Fitting an antibody to the helices of an HPt domain

How can an antibody cover greasy side chains while satisfying the polar groups between them? That is the problem at this site on an HPt domain-containing protein from Bacteroidota, where helices mix leucines and aromatic rings with charged residues beside a polar loop.

Target: MQQEFKHVDISFLKNMTSDDPLIMSEIIQLFKMEVPKYLHDIYLHLNSKNWNELSAAAHKAKSSFALMGINESVSNLKDLEIKSKNQIEIETFTSLVQNIERVYHEAMKELEPLI

Starting antibody Fv: VH: EVQLVQSGPELKKPGASVKVSCKASGYTFTGTIMNWVRQAPGQGLEWMGWIFMSFGLLTYADDFKGRFVFSLDTSVSTAYLQISSLKAEDTAVYYCERMTPESNWGQGTLVTVSS VL: DIQVTQSPSSLSASVGDRVTITCITSTDIKKVLNWYQQKPGKVPKLLISGASNLNPGVPSRFSGSGSGTDFTLTISSLQPEDVATYYCLQLYKEPWTFGQGTKVEIK

Folding the sequences together gives this model.
């Protein structure tokens, strides 16, 4: 199989699951089910300018992306969490959140063959 | 500029169905929470539910579970509201609203249900 | 469900008057509340998000305040173009709920 993993740290994911394909499939399916709910909450609080709630939503989403080894998104979610809590660089939040969503979709294309 | 263009007014008999469209232009579907809001003649605004466009995740307010169905066609950037088994009390203007920091509303679709 | 009580249901004021509209929620919603303006025959328009954040292009005579359960929309100097019905919306917990609206008219 010639799957390219641009966003997912596949070595990390294989290590975390002991390269067990059933465990890997279950973790990917959990990620696929939960992240859309986290992104909804992130967009809700971004759009309604509720910065403390946005920070909490970003915090919740980090662990799901970290479990999949998507380190780019973990860094962006940490950045969003800190900046929204401190209400700094607010003008960057929309593009930051849009990038997190884009990486989710691209990562799912990488992960779909492993389900 | 983002625009939401809704389908034209509808005159229906009780028991019929109607499908209201809400076409988005000038943006991508990513990150869009689309609300549906009802306003009966001379009455206030009533939240019907939302659809999270890029994922198809949705919620209905309790009064709108059953006969009211939200759907998407991402290929034409269009959200739909379908109402089945129309009743006289369904007579209202139906709005779609794109939940962004600036908020965008469709122009509304008058649905009239009369014998 | 979170109840939202908006008051007054209507008011009539003179140009230049200070106008205050309140929304009270049945439970703590932090600051997760929007204010909308609907002019006669027009679509609703977002004025304020997050209880106090003025939407771009909204005149500075509009302001919002409050957190928890008590929220206020203020028009510091009422203008003829402010004739509209005003709605608050709590979006803290589903189902999201609008207040019943406040109709503002000029004497």
């Amino acid at each position: 199989m010639q799957q390219e993993f641009k966003h997912v740290d596949i070595s990390f994911l294989k290590n975390m699951t002991s390269d067990d394909p059933l465990i890997m499939s279950e973790i990917i399916q959990l990620f696929k089910m939960e992240v859309p709910k986290y992104l909804h909450d992130i967009y809700l609080h971004l759009n309604s300018k509720n910065w403390n709630e946005l920070s909490a939503a970003a915090h919740k989403a980090k662990s799901s992306f970290a479990l999949m080894g998507i380190n780019e998104s973990v860094s962006n979610l940490k950045d969003l969490e800190i900046k929204s809590k401190n209400q700094i660089e607010i003008e960057t939040f929309t593009s930051l959140v849009q990038n997190i969503e884009r990486v989710y979709h691209e990562a799912m294309k990488e992960l779909e063959p492993l389900i | 500029e983002v625009q939401l263009v809704q389908s034209g007014p509808e005159l229906k008999k009780p028991g019929a169905s109607v499908k209201v469209s809400c076409k988005a232009s000038g943006y991508t579907f990513t990150g869009t929470i689309m609300n549906w809001v009802r306003q009966a003649p001379g009455q206030g605004l009533e939240w019907m539910g939302w659809i999270f466009m890029s994922f198809g995740l949705l919620t209905y307010a309790d009064d709108f579970k059953g006969r009211f169905v939200f759907s998407l066609d991402t290929s034409v950037s269009t959200a739909y509201l379908q109402i089945s088994s129309l009743k006289a009390e369904d007579t209202a203007v139906y709005y779609c609203e794109r939940m962004t920091p600036e908020s965008n509303w469709g122009q509304g679709t008058l649905v009239t249900v009369s014998s | 469900d979170i109840q939202v009580t908006q008051s007054p249901s209507s008011l009539s004021a003179s140009v230049g008057d200070r106008v205050t509209i309140t929304c009270i929620t049945s439970t703590d919603i932090k600051k997760v509340l929007n204010w909308y303006q609907q002019k006669p025959g027009k679509v609703p328009k977002l004025l304020i998000s997050g209880a106090s954040n003025l939407n771009p292009g909204v005149p500075s005579r509009f302001s919002g305040s409050g957190s928890g359960t008590d929220f206020t929309l203020t028009i510091s100097s009422l203008q003829p173009e402010d004739v509209a019905t005003y709605y608050c919306l709590q979006l803290y917990k589903e189902p999201w709920t609008f207040g019943q609206g406040t109709k503002v008219e000029i004497k």

Binder residues carry HC (heavy chain) or LC (light chain), and all others are the target's. Numbering is sequential along each chain. Every structure and effect on binding here comes from computation, not experiment. Each variant is built on and compared with the reference, the best design so far.

1. Does changing HC threonine 32 to tyrosine, HC methionine 99 to leucine and LC leucine 91 to isoleucine make association less stable? Yes, predicted stability falls, so the starting design remains the reference. HC Leu99 keeps methionine's packing on Leu44 and backbone hydrogen bond to Asn47. LC Ile91 settles against Leu44, and HC 32 still has no steady partner. These contacts do not explain the decline.

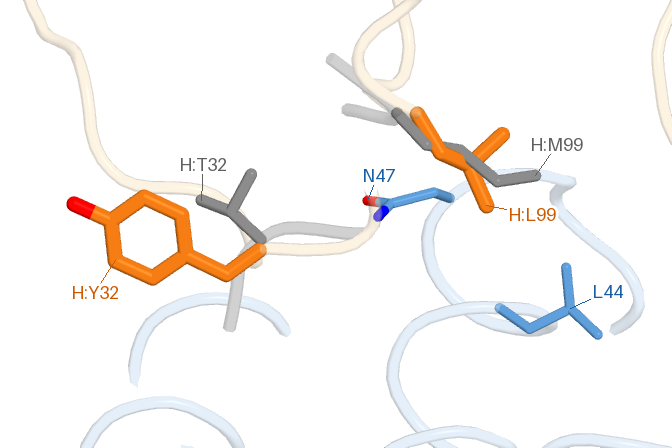
HC methionine 99 to leucine and HC threonine 32 to tyrosine, with Leu44 and Asn47; old side chains are gray, new ones orange and target residues blue. These views use one predicted model apiece and draw its polar contacts as dashes; the discussion ignores those that don't recur across predictions.

2. Changing HC phenylalanine 29 to serine, HC threonine 30 to histidine and HC phenylalanine 55 to tyrosine would impair recognition. True? No, predicted recognition improves, and this becomes the reference. HC Tyr55 keeps the ring's contacts with Pro36, Leu39, Tyr104 and His105 while adding hydrogen bonds to Glu101 and His105. HC His30 gains a hydrogen bond to Gln98, which HC Ser29 grazes. The new bonds plausibly outweigh the lost HC Ser54–Glu101 bond and LC Lys30–Glu53 contact, though no single edit can take the credit.

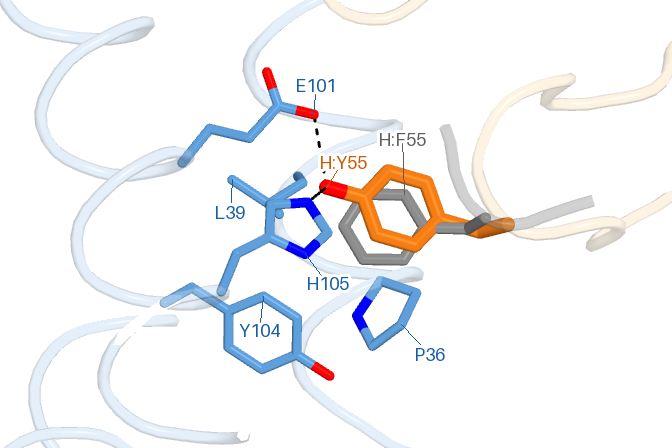
HC phenylalanine 55 to tyrosine, with Pro36, Leu39, Glu101, Tyr104 and His105.

3. What is the verdict on HC tryptophan 50 to histidine, LC serine 49 to tryptophan and LC tyrosine 92 to histidine? Strongly detrimental in the prediction. HC His50 hydrogen-bonds to His40 where tryptophan packed, LC Trp49 moves from Ser48 to Lys49, and LC His92 bonds to Asn50. Meanwhile HC Ile33 leaves His40, HC Met99 loses its Asn47 bond, and LC Val32 leaves Glu53. New polar contacts seemingly cannot repay the disturbed fit.

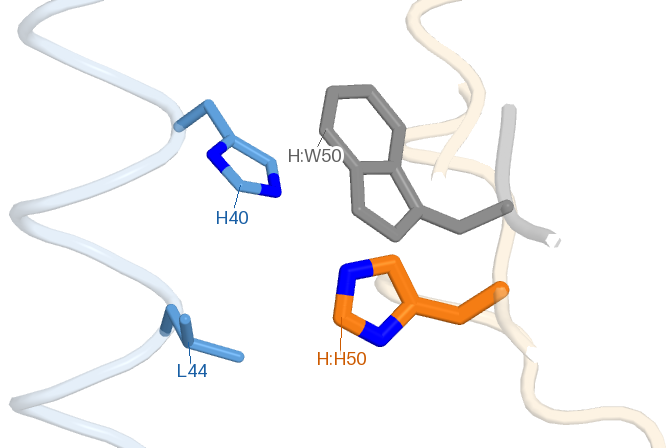
HC tryptophan 50 to histidine, with His40 and Leu44.

4. Is association less stable with LC asparagine 53 to isoleucine? No, it is computed to be more stable, giving a new reference. Both residues lie against Lys49, and LC Ser49 now joins in. Lysine's charged tip sits on a hydrocarbon stem, which probably suits isoleucine better than a polar amide.

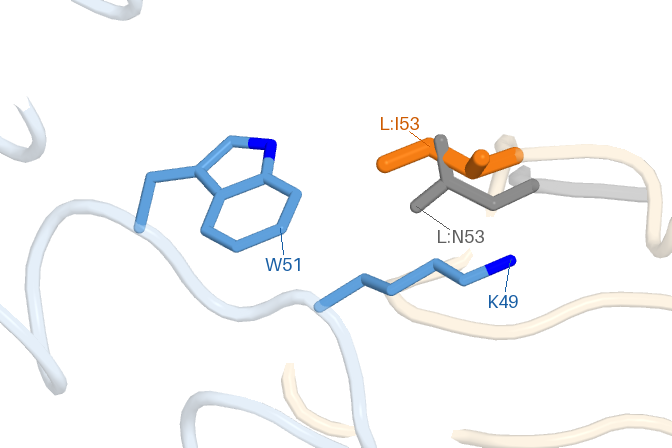
LC asparagine 53 to isoleucine, with Lys49 and Trp51.

5. Is it true that HC glycine 31 to histidine, LC lysine 31 to arginine and LC serine 49 to arginine would impair recognition? Yes, severely, according to the model, which cannot place the antibody reliably. In the reference, HC Gly31 and LC Lys31 make backbone hydrogen bonds to Glu101 and Asn50, while LC Ser49 rests on Ser48 and Lys49. Larger side chains may crowd these close approaches.

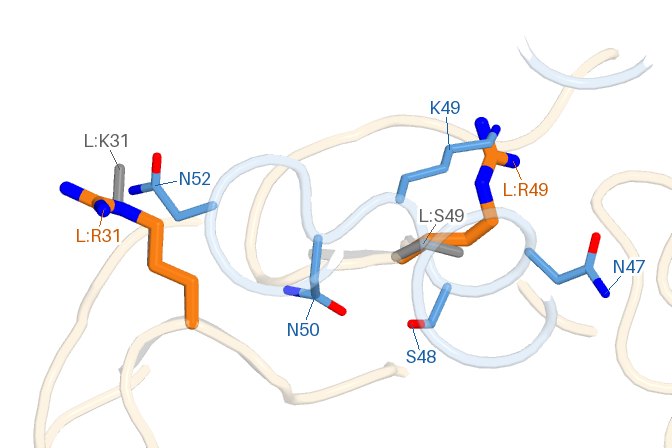
LC serine 49 to arginine and LC lysine 31 to arginine, laid onto the reference pose near Ser48, Lys49 and Asn50.

6. How does HC isoleucine 33 to leucine fare? It is predicted to be highly detrimental. Leucine keeps His40 and Leu44 but misses Tyr43. That small difference hardly explains so large a drop. The two residues branch at different carbons, so exact shape may matter here.

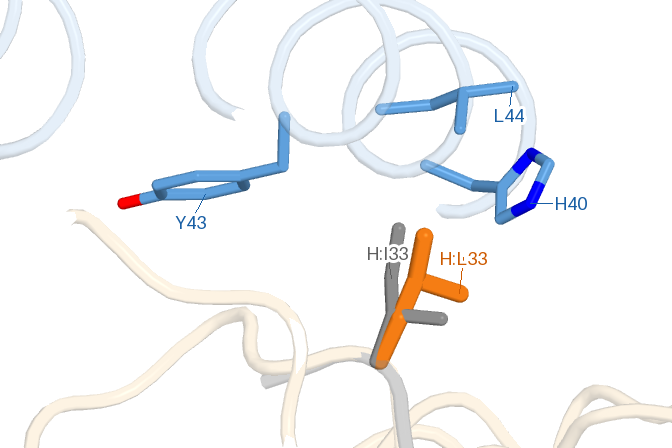
HC isoleucine 33 to leucine, with His40, Tyr43 and Leu44.

7. Does HC threonine 32 to tyrosine, on its own, destabilize the complex? No, modelled stability is about the same, and the reference stays. Neither residue steadily touches the target. HC Ile33 slips off Tyr43 without evident cost, so that contact alone seems dispensable. Variant 1's decline probably involved its other edits.

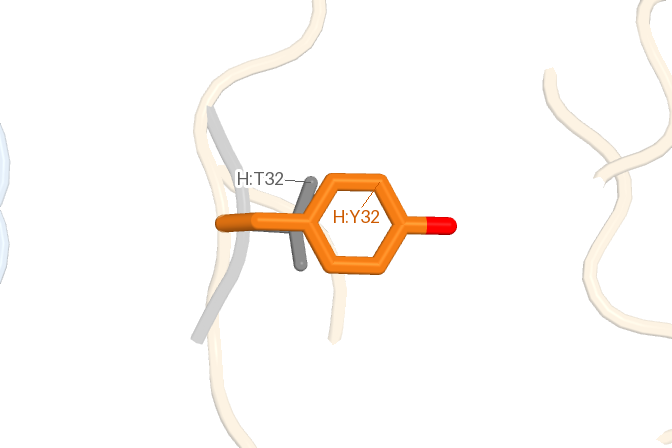
HC threonine 32 to tyrosine, with no target residue close enough to draw.

8. LC glycine 50 to threonine would impair recognition. True? True, predicted recognition suffers badly. Glycine makes a backbone-to-backbone hydrogen bond with Ser48, whereas threonine only brushes Lys49. LC Ser49 loses Ser48 and Lys49, and LC Val32 loses Glu53. A side chain here probably keeps the backbones apart.

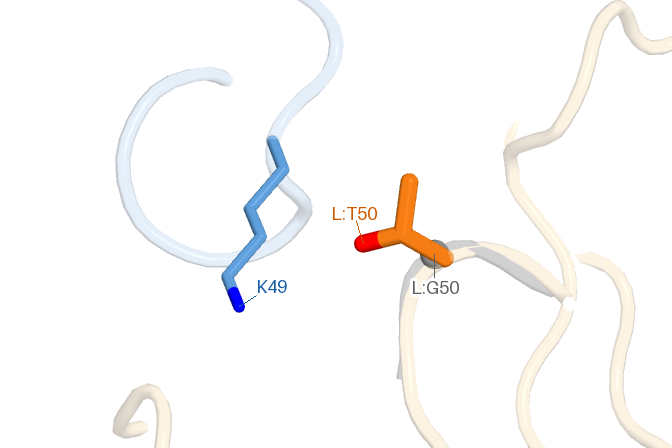
LC glycine 50 to threonine near Lys49, with the old binder laid onto the new pose.

9. And the verdict on HC glycine 31 to arginine? Very detrimental, by computation. Arginine forms a salt bridge with Glu101 and a hydrogen bond to His105, but glycine's backbone bond to Glu101 disappears. As variant 5 also suggests, a close backbone approach may be worth more here than a large polar side chain.

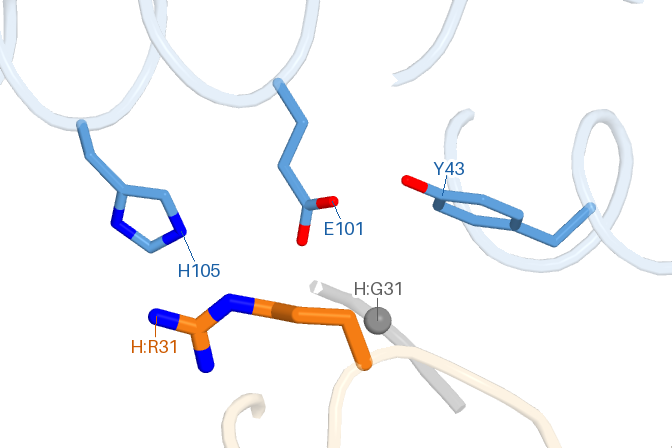
HC glycine 31 to arginine, with Tyr43, Glu101 and His105.

10. Do HC leucine 57 to tyrosine, HC proline 101 to tyrosine and LC leucine 91 to lysine make association less stable? Yes, far less in the prediction, and no dependable pose emerges. HC Leu57 had covered Pro36 and Lys37, while HC Pro101 skimmed Asn47 and Lys49, and LC Leu91 skimmed Leu44 and Ser48. Added bulk or a charge beside Leu44 could be responsible.

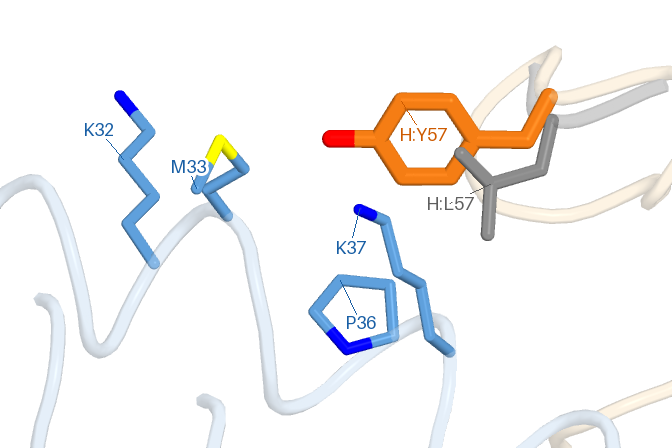
HC leucine 57 to tyrosine, laid onto the reference pose near Pro36 and Lys37.

11. Would HC threonine 32 to tyrosine, HC serine 54 to valine and HC glutamate 102 to aspartate impair recognition? No, recognition is expected to improve, and this variant becomes the reference. None of these positions steadily touches the target, before or after. HC His30 gains a hydrogen bond to Glu101, while HC Ile33 leaves Tyr43. The benefit may come indirectly through loop shape, and since the tyrosine alone was neutral, it probably needs at least one of the other edits.

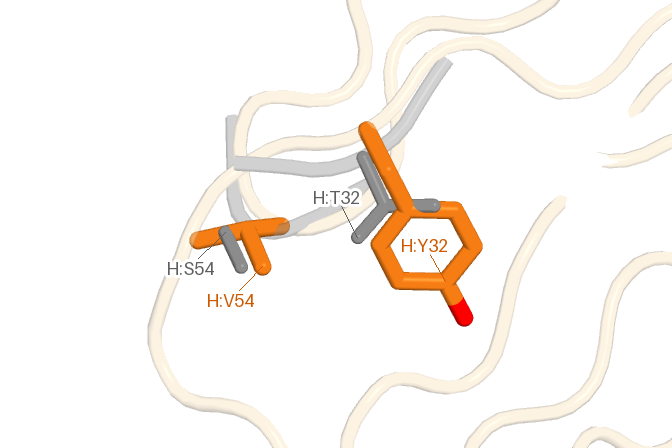
HC threonine 32 to tyrosine and HC serine 54 to valine, with no target residue close enough to draw.

12. What is the verdict on LC glycine 50 to isoleucine? Detrimental, as modelled. Isoleucine reaches Asn50 but gives up the backbone bond to Ser48. LC Val32 loses Asn50 and Glu53, and LC Ser49 loses Ser48. Like threonine, it seems to displace its neighbors.

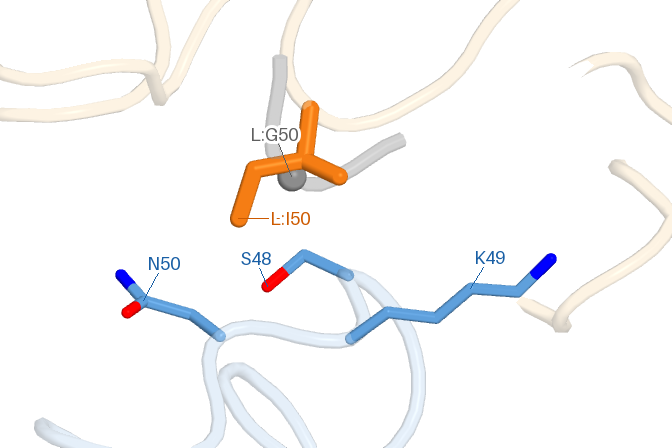
LC glycine 50 to isoleucine, with Ser48, Lys49 and Asn50.

13. Is the complex less stable with HC phenylalanine 52 to valine, HC threonine 100 to isoleucine and HC proline 101 to arginine? Yes, predicted stability drops sharply, leaving the pose uncertain. HC Phe52 had spanned Leu39, His40 and Tyr43, a patch probably too broad for valine. The other two positions touched only lightly around Asn47, but their edits may share the blame.

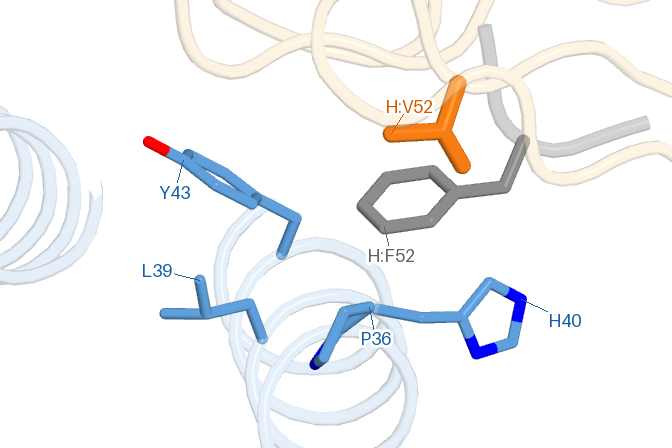
HC phenylalanine 52 to valine, with Pro36, Leu39, His40 and Tyr43.

14. HC tyrosine 55 to glutamate would impair recognition. True? True, in the model. Glutamate keeps Pro36, reaches Lys32 and hydrogen-bonds to Tyr104, but abandons Leu39, Glu101 and His105. HC His30 switches its bond from Glu101 to Gln98. Small packing gains elsewhere apparently cannot replace the ring and hydroxyl, and Glu101 may repel the new acid.

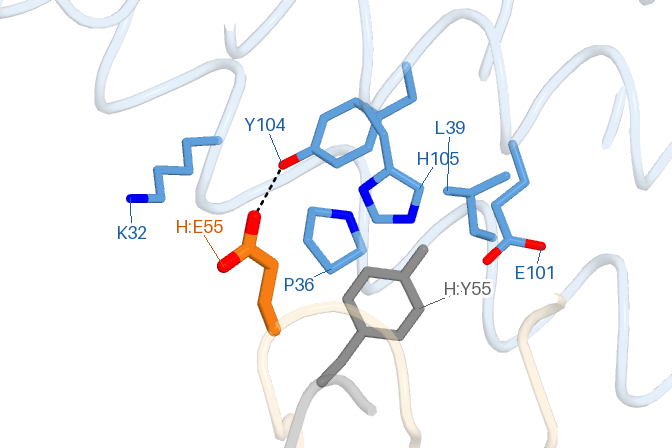
HC tyrosine 55 to glutamate, with Lys32, Pro36, Leu39, Glu101, Tyr104 and His105.

15. How do HC serine 29 to phenylalanine, HC tyrosine 55 to lysine and HC leucine 57 to glutamate fare? Together they are predicted to be strongly detrimental. The pose shifts, and HC Phe29 and HC His30 have no hold on Glu101. HC Lys55 touches Lys32 and Pro36 without tyrosine's hydrogen bonds, while HC Glu57 leaves Lys37 and scarcely meets Pro36. Charges probably cover this nonpolar patch poorly.

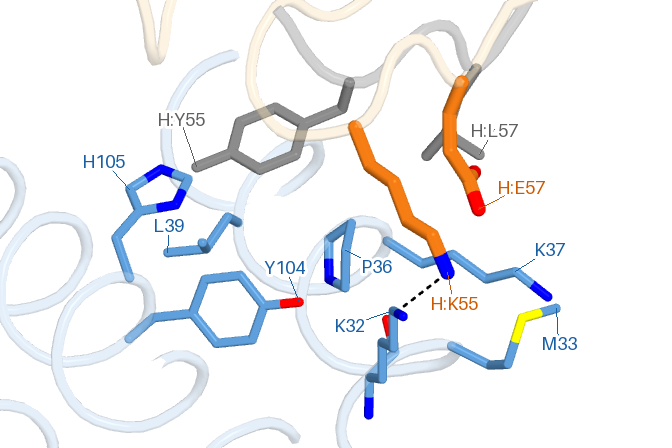
HC tyrosine 55 to lysine and HC leucine 57 to glutamate, with Lys32, Pro36, Lys37 and Leu39.

16. Does LC glycine 50 to arginine make association less stable? Yes, computed stability falls. Arginine lies against Asn50, but the Ser48 backbone bond goes, along with LC Ser49's loop contacts and LC Val32's contact with Glu53. Polar, greasy and charged replacements all lose that bond, suggesting a lack of room.

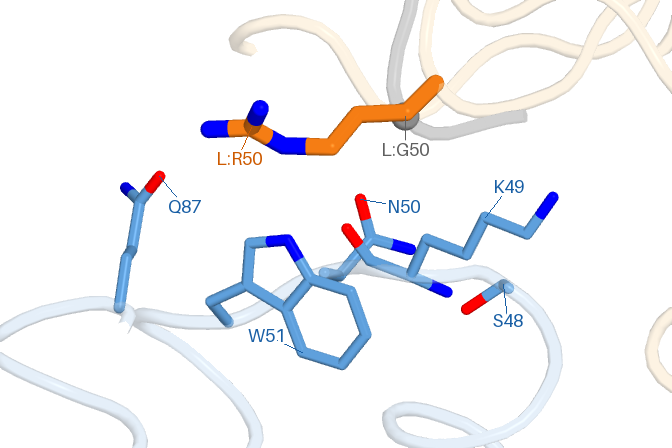
LC glycine 50 to arginine, with Ser48, Lys49 and Asn50.

17. Is it true that HC tyrosine 55 to methionine, HC leucine 57 to isoleucine and LC leucine 91 to valine would impair recognition? Yes, the predicted loss is large. HC Met55 and HC Ile57 keep their predecessors' packing partners, and LC Val91 meets Leu44. However, tyrosine's two hydrogen bonds vanish, and HC His30 loses Glu101. Packing alone appears insufficient, though the edits' effects cannot be separated.

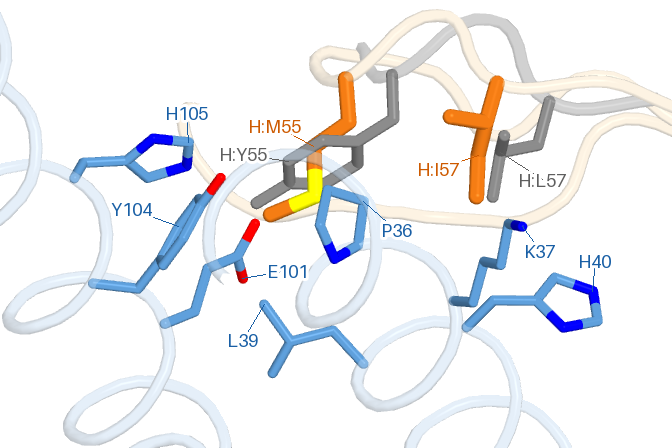
HC tyrosine 55 to methionine and HC leucine 57 to isoleucine, with Pro36, Lys37, Leu39, Glu101 and His105.

The best design is variant 11, which also carries the edits of variants 2 and 4. It has a confidently modelled interface and is predicted to bind far better than the start.

Final antibody Fv: VH: EVQLVQSGPELKKPGASVKVSCKASGYTSHGYIMNWVRQAPGQGLEWMGWIFMVYGLLTYADDFKGRFVFSLDTSVSTAYLQISSLKAEDTAVYYCERMTPDSNWGQGTLVTVSS VL: DIQVTQSPSSLSASVGDRVTITCITSTDIKKVLNWYQQKPGKVPKLLISGASILNPGVPSRFSGSGSGTDFTLTISSLQPEDVATYYCLQLYKEPWTFGQGTKVEIK

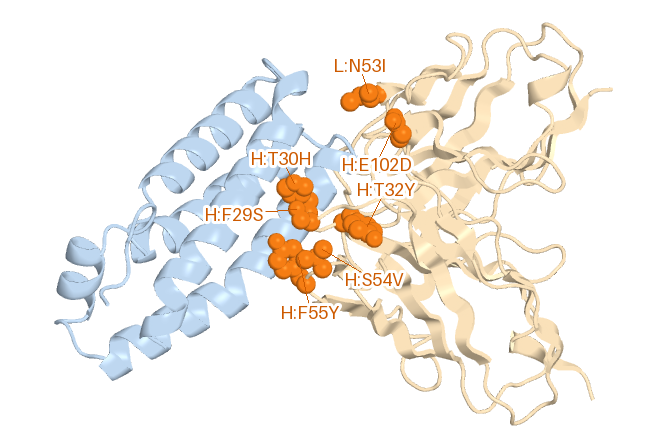
The final complex, with the target pale blue, the binder pale orange and side chains that differ from the start as orange spheres.

So what does this target want? The predictions favor nonpolar cover along its helices: HC Ile33, HC Trp50 and HC Phe52 around His40, HC Leu57 on Pro36 and Lys37, and HC Met99 and LC Trp96 on Leu44. At HC 55 they favor tyrosine, which both covers Leu39 and hydrogen-bonds to Glu101 and His105, with HC His30 also engaging Glu101. At the target's loop, they favor a small LC Ser49 and a hydrophobic LC Ile53 against Lys49.

They also favor glycine at HC 31 and LC 50, where the backbone itself bonds to the target. They argue against bulk at those positions, charge at HC 55, leucine at HC 33 and, less certainly because those edits came in groups, smaller side chains at HC 50 and HC 52.